# Side-chain substitutions in a minibinder against a disulfide oxidoreductase

The target is a disulfide oxidoreductase from Bacillales.

Target sequence: MSQSHPVIEVFGADIICASCVNAPSSKDTYEWLQAAISRKYPEQPFTIRYIDIEGVIDNERDQDYANRIQEDEFFYPLVLVNDEVVGEGYVQIKPVFTALESAGFVPTEE

Starting binder: RRRRELKRRRYELYQRLRRIFPPYYDLEDRLRELGGSAREVERMIIEEEDQMERIIEREMRELEQ

Co-folded model of the target and the binder:
């Protein structure tokens, strides 16, 4: 069993919805999360993946989430930490940090 | 369906509020503007997120009544 790093997944699409003026793209959310997590938890390894729901998906689990987003069960960007949904449609940082700390991350000293 | 419509209304409310409470997109720019420590800027951003969520939850409860 790996001393598993947390896995963060961002399912998204390239197109910003027409009513979401000034909204970050799903890819922007992925990049922002990577930077924020690395800053708060330096030298603590994690995996972060971006899954394009309209792209080629090669496994059933990712395809299932992509299908559910396309069926409006979830809104993208859909963000998971260790299989737990922490955000859909928009993502705030506190739920992400909370999930990482539940998985064993320790914030830097103040 | 009702559940999806509520989620859409929640997302639309979030989008309006983020003009007041910008999301945590670029901590470095905020540090440069505010001059505080990363810890202090991060705490401020989280407090803004908490305030935004409280507003959203209040509005969503009113829609459900």
């Amino acid at each position: 069993m790996s001393q598993s790093h947390p896995v963060i997944e961002v399912f998204g699409a390239d197109i910003i919805c027409a009513s979401c003026v000034n909204a970050p793209s799903s890819k922007d959310t992925y990049e922002w999360l990577q930077a924020a997590i690395s800053r708060k938890y330096p030298e603590q390894p994690f995996t972060i993946r971006y899954i394009d729901i309209e792209g080629v998906i090669d496994n059933e689990r990712d395809q299932d989430y992509a299908n559910r987003i396309q069926e409006d069960e979830f809104f993208y960007p859909l963000v998971l930490v260790n299989d737990e949904v922490v955000g859909e449609g928009y993502v705030q940082i506190k739920p992400v940090f909370t999930a990482l700390e539940s998985a064993g991350f320790v914030p830097t000293e103040e | 369906r009702r559940r999806r419509e509520l989620k859409r209304r929640r997302y639309e409310l979030y989008q309006r509020l983020r003009r007041i409470f910008p999301p945590y997109y670029d901590l470095e720019d905020r540090l440069r503007e505010l001059g505080g420590s990363a810890r202090e800027v991060e705490r401020m951003i989280i407090e803004e997120e908490d305030q935004m969520e409280r507003i959203i939850e209040r509005e969503m409860r009113e829609l459900e009544q």

All structures and binding outcomes described here are computed predictions, not measurements.

## Candidate 1: R10N and E28R

In the starting binder, our first template, Arg10 on helix 1 hydrogen-bonds to target Tyr90, and Glu28 on helix 2 forms a salt bridge with target Arg39. Judged against the template, this candidate's predicted hold is far looser. No reliable complex emerges, and we keep the template. Placing an arginine opposite target Arg39 plausibly turns attraction into repulsion, though shortening residue 10 may also contribute.

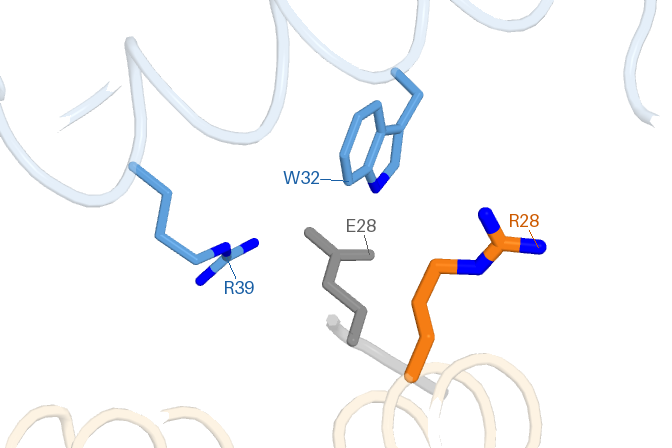
E28R overlaid on the template's pose near target Trp32 and Arg39, with the old side chain gray, the new one orange and target residues blue. The close-ups each come from a single predicted structure, whose polar contacts are dashed; the text follows the consensus of the predictions, so the two can differ.

## Candidate 2: R10L and R19N

Leucine replaces the arginine bonded to target Tyr90, and asparagine replaces Arg19, which grazes target Asn22. The binder is now predicted to bind less readily, so neither is kept. Its placement is uncertain, but losing positive charge may matter against this acidic target.

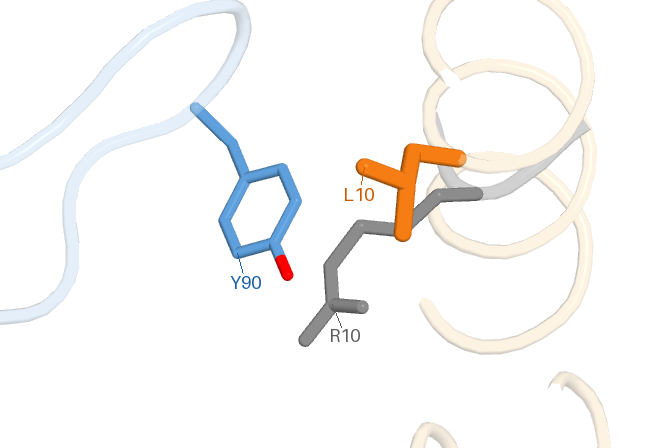
R10L overlaid on the template's pose beside target Tyr90.

## Candidate 3: Y24H and D50E

Tyr24 on helix 2 rests against target Trp32, while Asp50 on helix 3 pairs with target Lys94. These substitutions should leave predicted binding about the same, and the template stands. His24 still meets Trp32, Glu50 keeps the salt bridge, and binder Ile46 settles against target Ile93. Preserving a ring and an acid apparently suffices here.

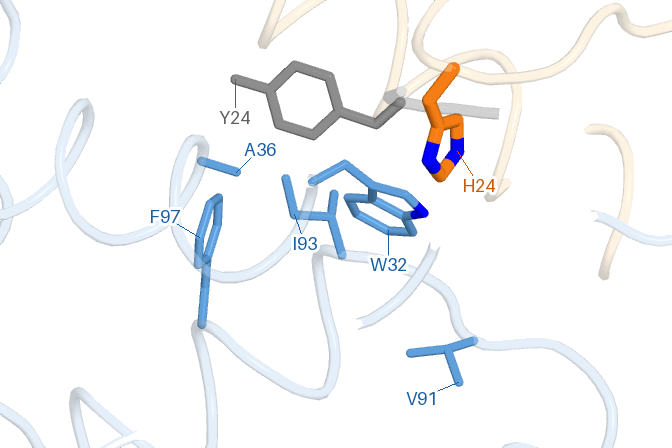
Y24H with target Trp32, Ala36, Val91, Ile93 and Phe97.

## Candidate 4: K7D and D50Y

Lys7 on helix 1 bridges to target Glu88, lies against Phe75 and hydrogen-bonds to the Glu73 backbone. Binder Asp50 pairs with target Lys94. If both are replaced, binding is expected to be far poorer. The candidate finds no convincing placement and is dropped. Neither salt bridge can survive, and Asp7 would face an acidic patch, so electrostatics is a likely cause.

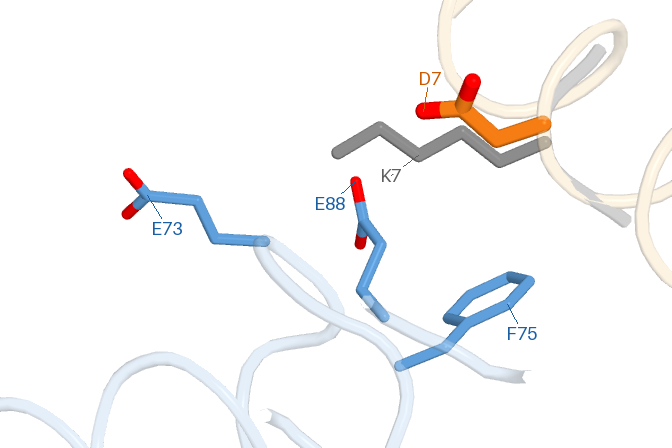
K7D overlaid on the template's pose near target Glu73, Phe75 and Glu88.

## Candidate 5: D50E and E53M

The acid facing target Lys94 is lengthened again, and methionine replaces Glu53, which hydrogen-bonds to target Tyr90 and touches Gln92. The modelled hold is neither firmer nor looser, leaving the template unchanged. The salt bridge persists and Met53 still touches Gln92, while binder Arg4 leaves target Asp72. The lost hydrogen bond to Tyr90 therefore looks dispensable.

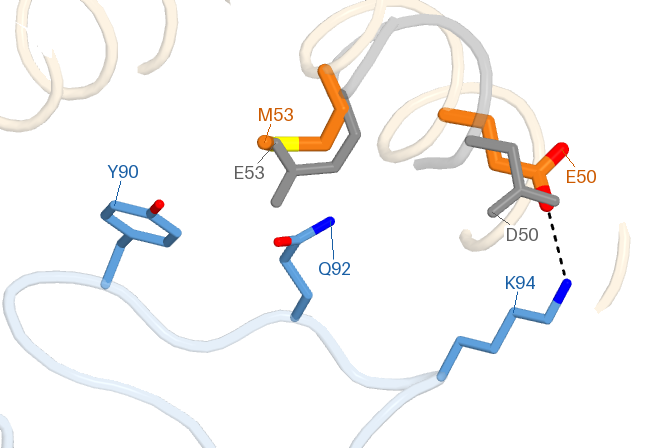
E53M and D50E with target Tyr90, Gln92 and Lys94.

## Candidate 6: E42Q and I46A

On helix 3, Glu42 pairs with target Lys40 and leans on Phe97, while Ile46 skims target Ile93 and Lys94. The substituted binder is predicted to bind far less readily and is discarded. With no trustworthy pose, we can only suspect the neutralized charge, the lost hydrophobic bulk, or both.

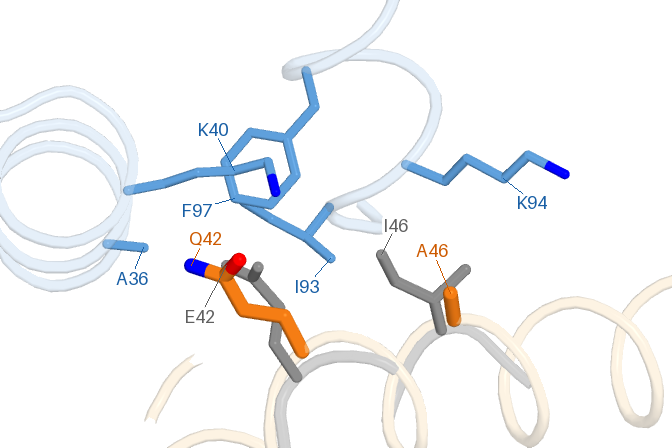
E42Q and I46A overlaid on the template's pose near target Lys40, Ile93, Lys94 and Phe97.

## Candidate 7: E28I and E53H

These substitutions remove the glutamates that reach target Arg39 and target Tyr90 and Gln92, respectively. They are expected to weaken binding, and we keep neither. The pose is unresolved. Since position 53 tolerates methionine, the lost Arg39 salt bridge is a reasonable suspect, although histidine may carry its own cost.

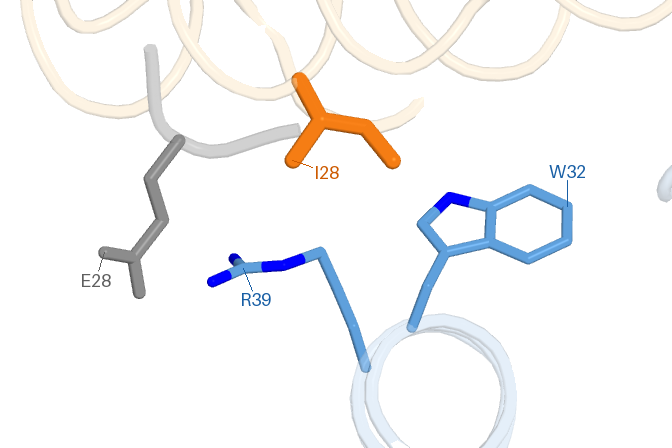
E28I overlaid on the template's pose near target Trp32 and Arg39.

## Candidate 8: R18F and E53N

Arg18 on helix 1 hydrogen-bonds to the target's Asn22 backbone and touches Pro24; binder Glu53 meets target Tyr90 and Gln92. With both replaced, predicted binding is better, and this becomes the template.

Phe18 lies along the target loop from Asn22 to Pro24, and Asn53 hydrogen-bonds to target Gln92. Binder Gln15 and Tyr24 gain bonds to the target backbone at Gly89 and Thr29, while binder Arg10 and Glu49 lose theirs to Tyr90 and Lys94. A nonpolar face probably suits the loop's alanine and proline, but the credit cannot be divided between the substitutions.

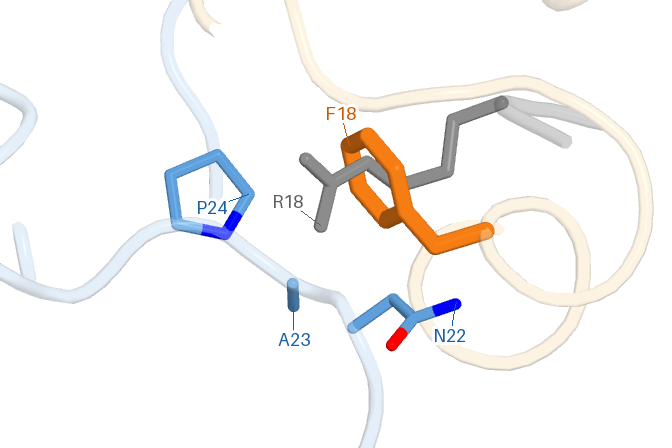
R18F with target Asn22, Ala23 and Pro24.

## Candidate 9: R10W and Y24K

Arg10 now only brushes target Tyr90, whereas Tyr24 contacts target Pro24 and Trp32 and hydrogen-bonds to Thr29. The computed hold is looser than the template's, so the pair is rejected. Trp10 covers target Phe75, Gly89 and Tyr90, and Lys24 reaches target Trp32 and the Val91 backbone, but binder Gln15 loses its bond to Gly89. The new contacts may not repay the loss of the tyrosine ring.

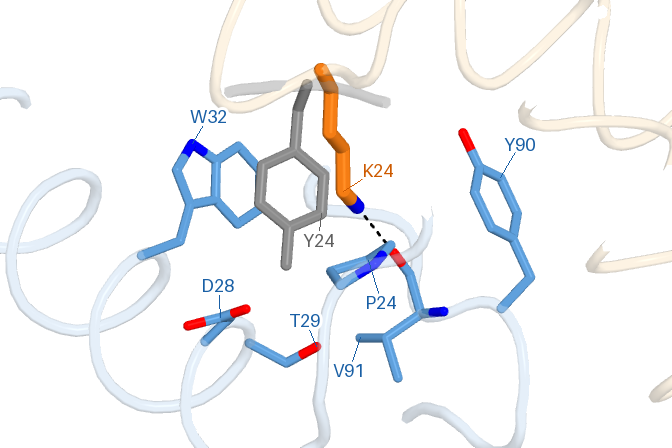
Y24K with target Pro24, Thr29, Trp32 and Val91.

## Candidate 10: P23T and E49D

Pro23, in a binder loop, touches target Pro24. Glu49 on helix 3 lies against target Gln92 and hydrogen-bonds to the Ile93 backbone. The binder is predicted to bind much as before, and the template stays. Thr23 and Asp49 retain the packing, but the backbone bond disappears. Binder Tyr24 trades target Pro24 and Thr29 for Ile93, which may compensate.

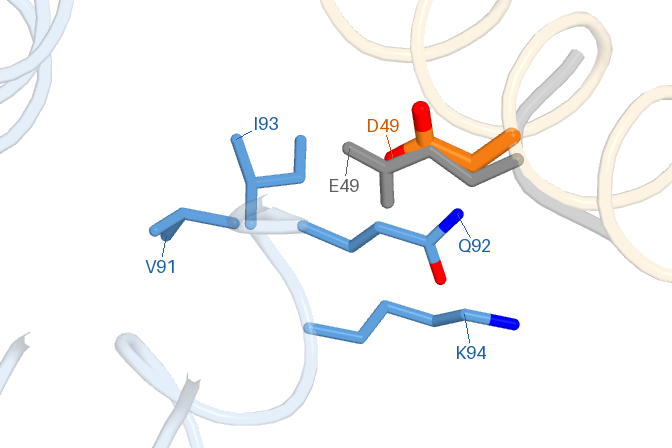
E49D with target Val91, Gln92, Ile93 and Lys94.

## Candidate 11: A38K and E49R

Ala38 on helix 3 has no consistent partner, while Glu49 accepts the backbone bond from target Ile93. Making both basic should make modelled binding far weaker, and neither is retained. No dependable pose results. Arginine cannot accept that bond, and the new charges may be repelled by target Arg39 and Lys94.

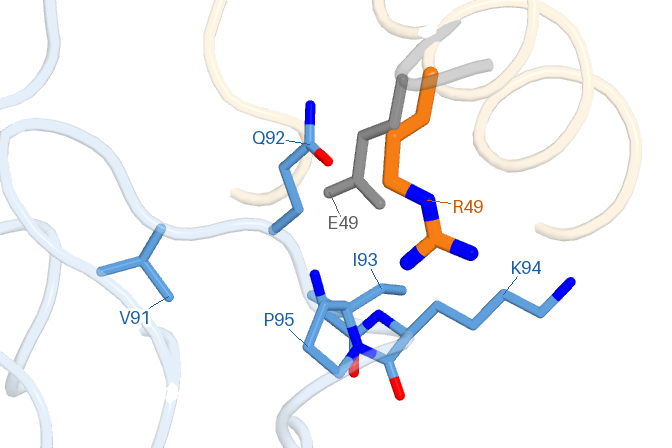
E49R overlaid on the template's pose beside target Val91 through Pro95.

## Candidate 12: Q15D and A38Y

Gln15 on helix 1 bonds to the target's Gly89 backbone, and Ala38 is unengaged. With these substitutions, predicted binding is comparable, so we keep the template. Asp15 hydrogen-bonds to the target backbone from Val21 to Ala23, and Tyr38 to target Arg39. Meanwhile, binder Lys7 and Arg8 let go of target Glu73 and Phe75, respectively, perhaps cancelling the gains.

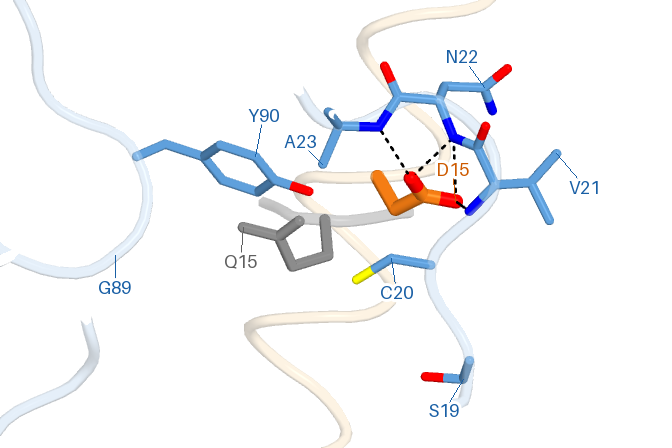
Q15D with target Ser19 through Ala23, Gly89 and Tyr90.

## Candidate 13: R8L and F18Y

Arg8 on helix 1 pairs with target Asp72 and touches Phe75; Phe18 covers target Asn22 through Pro24. The predicted hold is essentially unchanged, as is the template. Leu8 keeps the Phe75 contact, and Tyr18 covers the same loop, its backbone bonding to Asn22. This suggests that the Asp72 salt bridge is not essential.

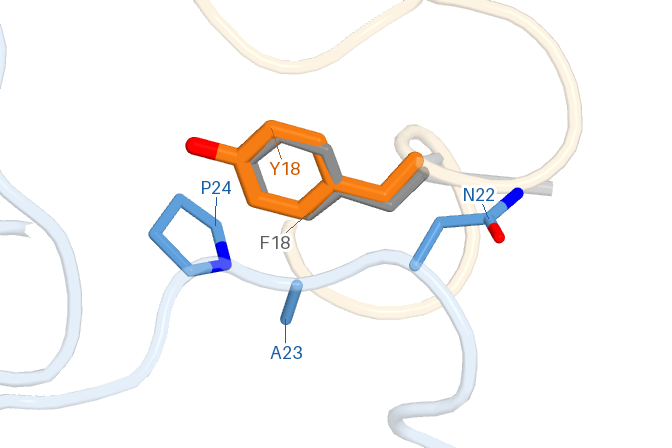
F18Y with target Asn22, Ala23 and Pro24.

## Candidate 14: Y25R and E49L

Tyr25 on helix 2 rests on target Pro24 and hydrogen-bonds to Asp28, while Glu49 engages target Gln92 and Ile93. The binder is now computed to bind far less readily and is set aside. Its position is uncertain, but leucine cannot accept the Ile93 backbone bond, and arginine may replace the ring against proline poorly.

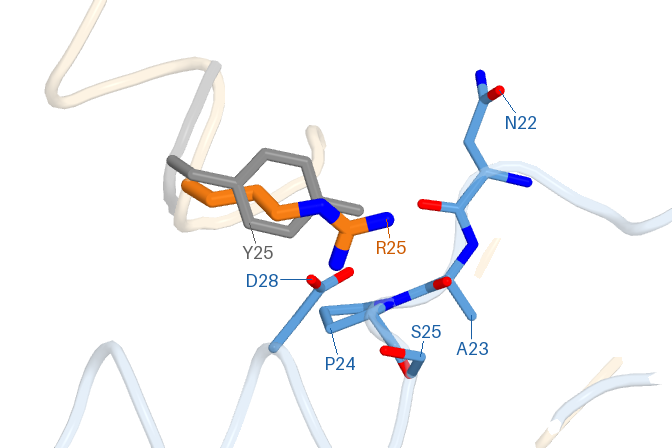
Y25R overlaid on the template's pose near target Asn22, Pro24 and Asp28.

## Candidate 15: R4E and Y25P

Arg4 on helix 1 touches target Asp72 and Glu73, and Tyr25 sits against target Pro24 and Asp28. These substitutions are expected to weaken binding greatly, so the template stands. There is no credible complex to inspect. Glu4 would approach like charges, while proline removes the aromatic ring and may distort helix 2.

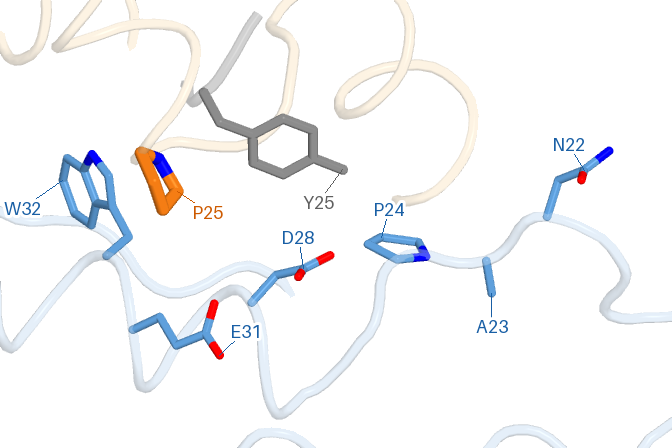
Y25P with target Asn22, Pro24, Asp28 and Trp32.

## Candidate 16: A38D and I45W

Ala38 lacks a steady contact, and Ile45, also on helix 3, touches target Trp32 and Ile93. With both replaced, binding is predicted to be better, and we adopt this template.

Trp45 keeps those partners and extends to target Ala36, while Asp38 just reaches target Arg39. Binder Tyr24 also gains a bond to the target's Asp28 backbone. The indole probably covers the hydrophobic patch more fully, though an acid near Arg39 could also help.

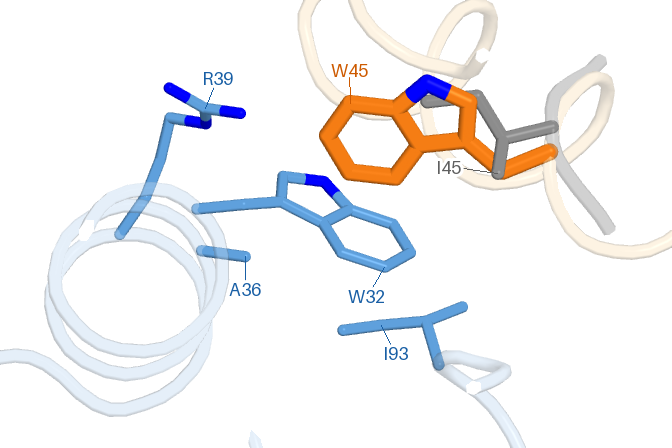
I45W with target Trp32, Ala36, Arg39 and Ile93.

## Candidate 17: Y14E and F18I

On helix 1, Tyr14 lies against target Tyr90, and Phe18 against target Asn22 through Pro24. The candidate's predicted hold is far firmer, and it becomes the template.

Glu14 still touches Tyr90, Ile18 switches to it from the loop, and binder Ile56 joins from helix 3. Removing the bulky rings may let the two helices close around this target tyrosine, although neither substitution is tested alone.

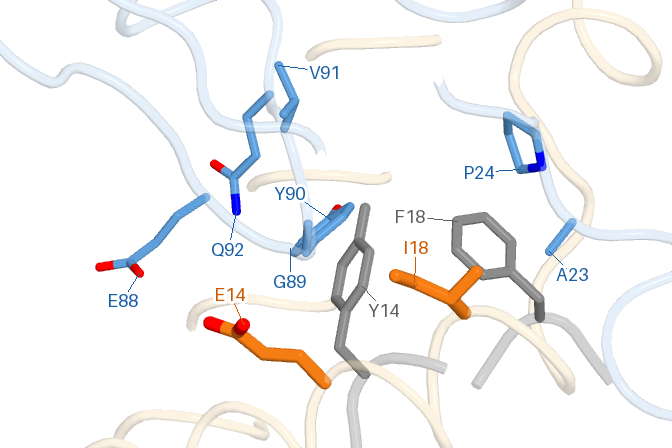
F18I and Y14E with target Ala23, Pro24 and Glu88 through Gln92.

## Candidate 18: Y24H and L34E

Tyr24 now contacts target Pro24, Asp28 and Trp32 and bonds to the Asp28 backbone. Leu34 on helix 2 has no regular target partner. The substituted binder is predicted to bind far less readily and is dropped. His24 retains only Trp32, and Glu34 remains unengaged. Histidine is tolerated in candidate 3, so the tyrosine may have grown more important as its contacts spread, or Glu34 may disturb the binder's fold.

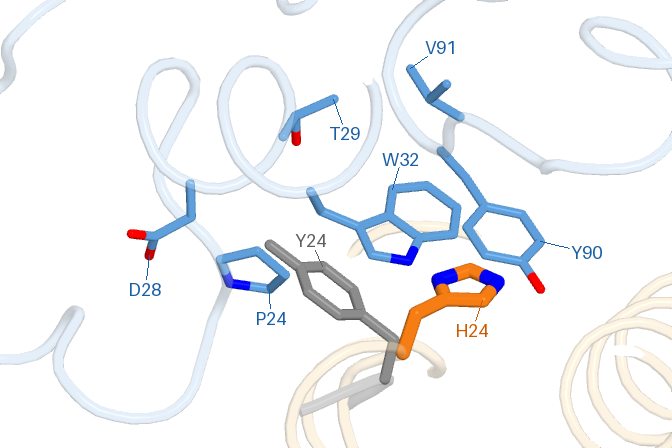
Y24H with target Pro24, Asp28, Thr29 and Trp32.

## Candidate 19: Y24H and E42I

The same tyrosine is replaced alongside Glu42, the partner of target Lys40 and Phe97. This should make predicted binding far weaker, and the template stays. His24 again keeps only target Trp32. Ile42 touches target Arg39, Lys40 and Phe97 but forfeits the salt bridge, and new bridges from binder Asp38 and Asp50 do not rescue the candidate. Suspicion falls on Y24H, but position 42 also loses its charge in the much weaker prediction for candidate 6.

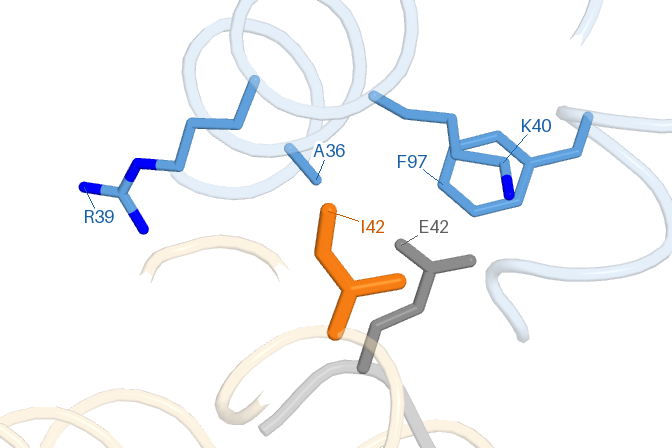
E42I with target Ala36, Arg39, Lys40 and Phe97.

## What the predictions favor

The best design is candidate 17, predicted to bind far better than the start. It carries Y14E, R18I, A38D, I45W and E53N.

Final binder: RRRRELKRRRYELEQRLIRIFPPYYDLEDRLRELGGSDREVERMWIEEEDQMNRIIEREMRELEQ

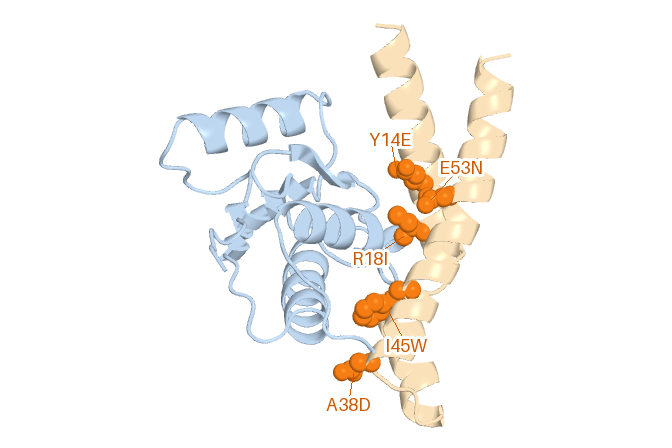
The final complex, with the target pale blue, the binder pale orange and side chains that differ from the start as orange spheres.

The predictions favor packing around target Tyr90, supplied by binder Ile18, Met52 and Ile56, with Glu14 alongside. They also favor aromatic residues at binder positions 24, 25 and 45: tyrosines against target Pro24, and tryptophan across target Trp32 and Ala36.

Around these patches, the favored charges complement the target. Binder Lys7 faces target Glu88, binder Glu42 faces target Lys40, and an acid at binder position 49 sits by target Gln92, with glutamate reaching the Ile93 and Lys94 backbone. Positions 8, 23 and 53 appear more forgiving.

The predictions discourage acids at binder positions 4 and 7, positive charges at 28, 38 and 49, and replacing Glu42 or the tyrosines at 24 and 25 in the final design. Because the substitutions come in pairs, each of these single-position preferences remains an inference.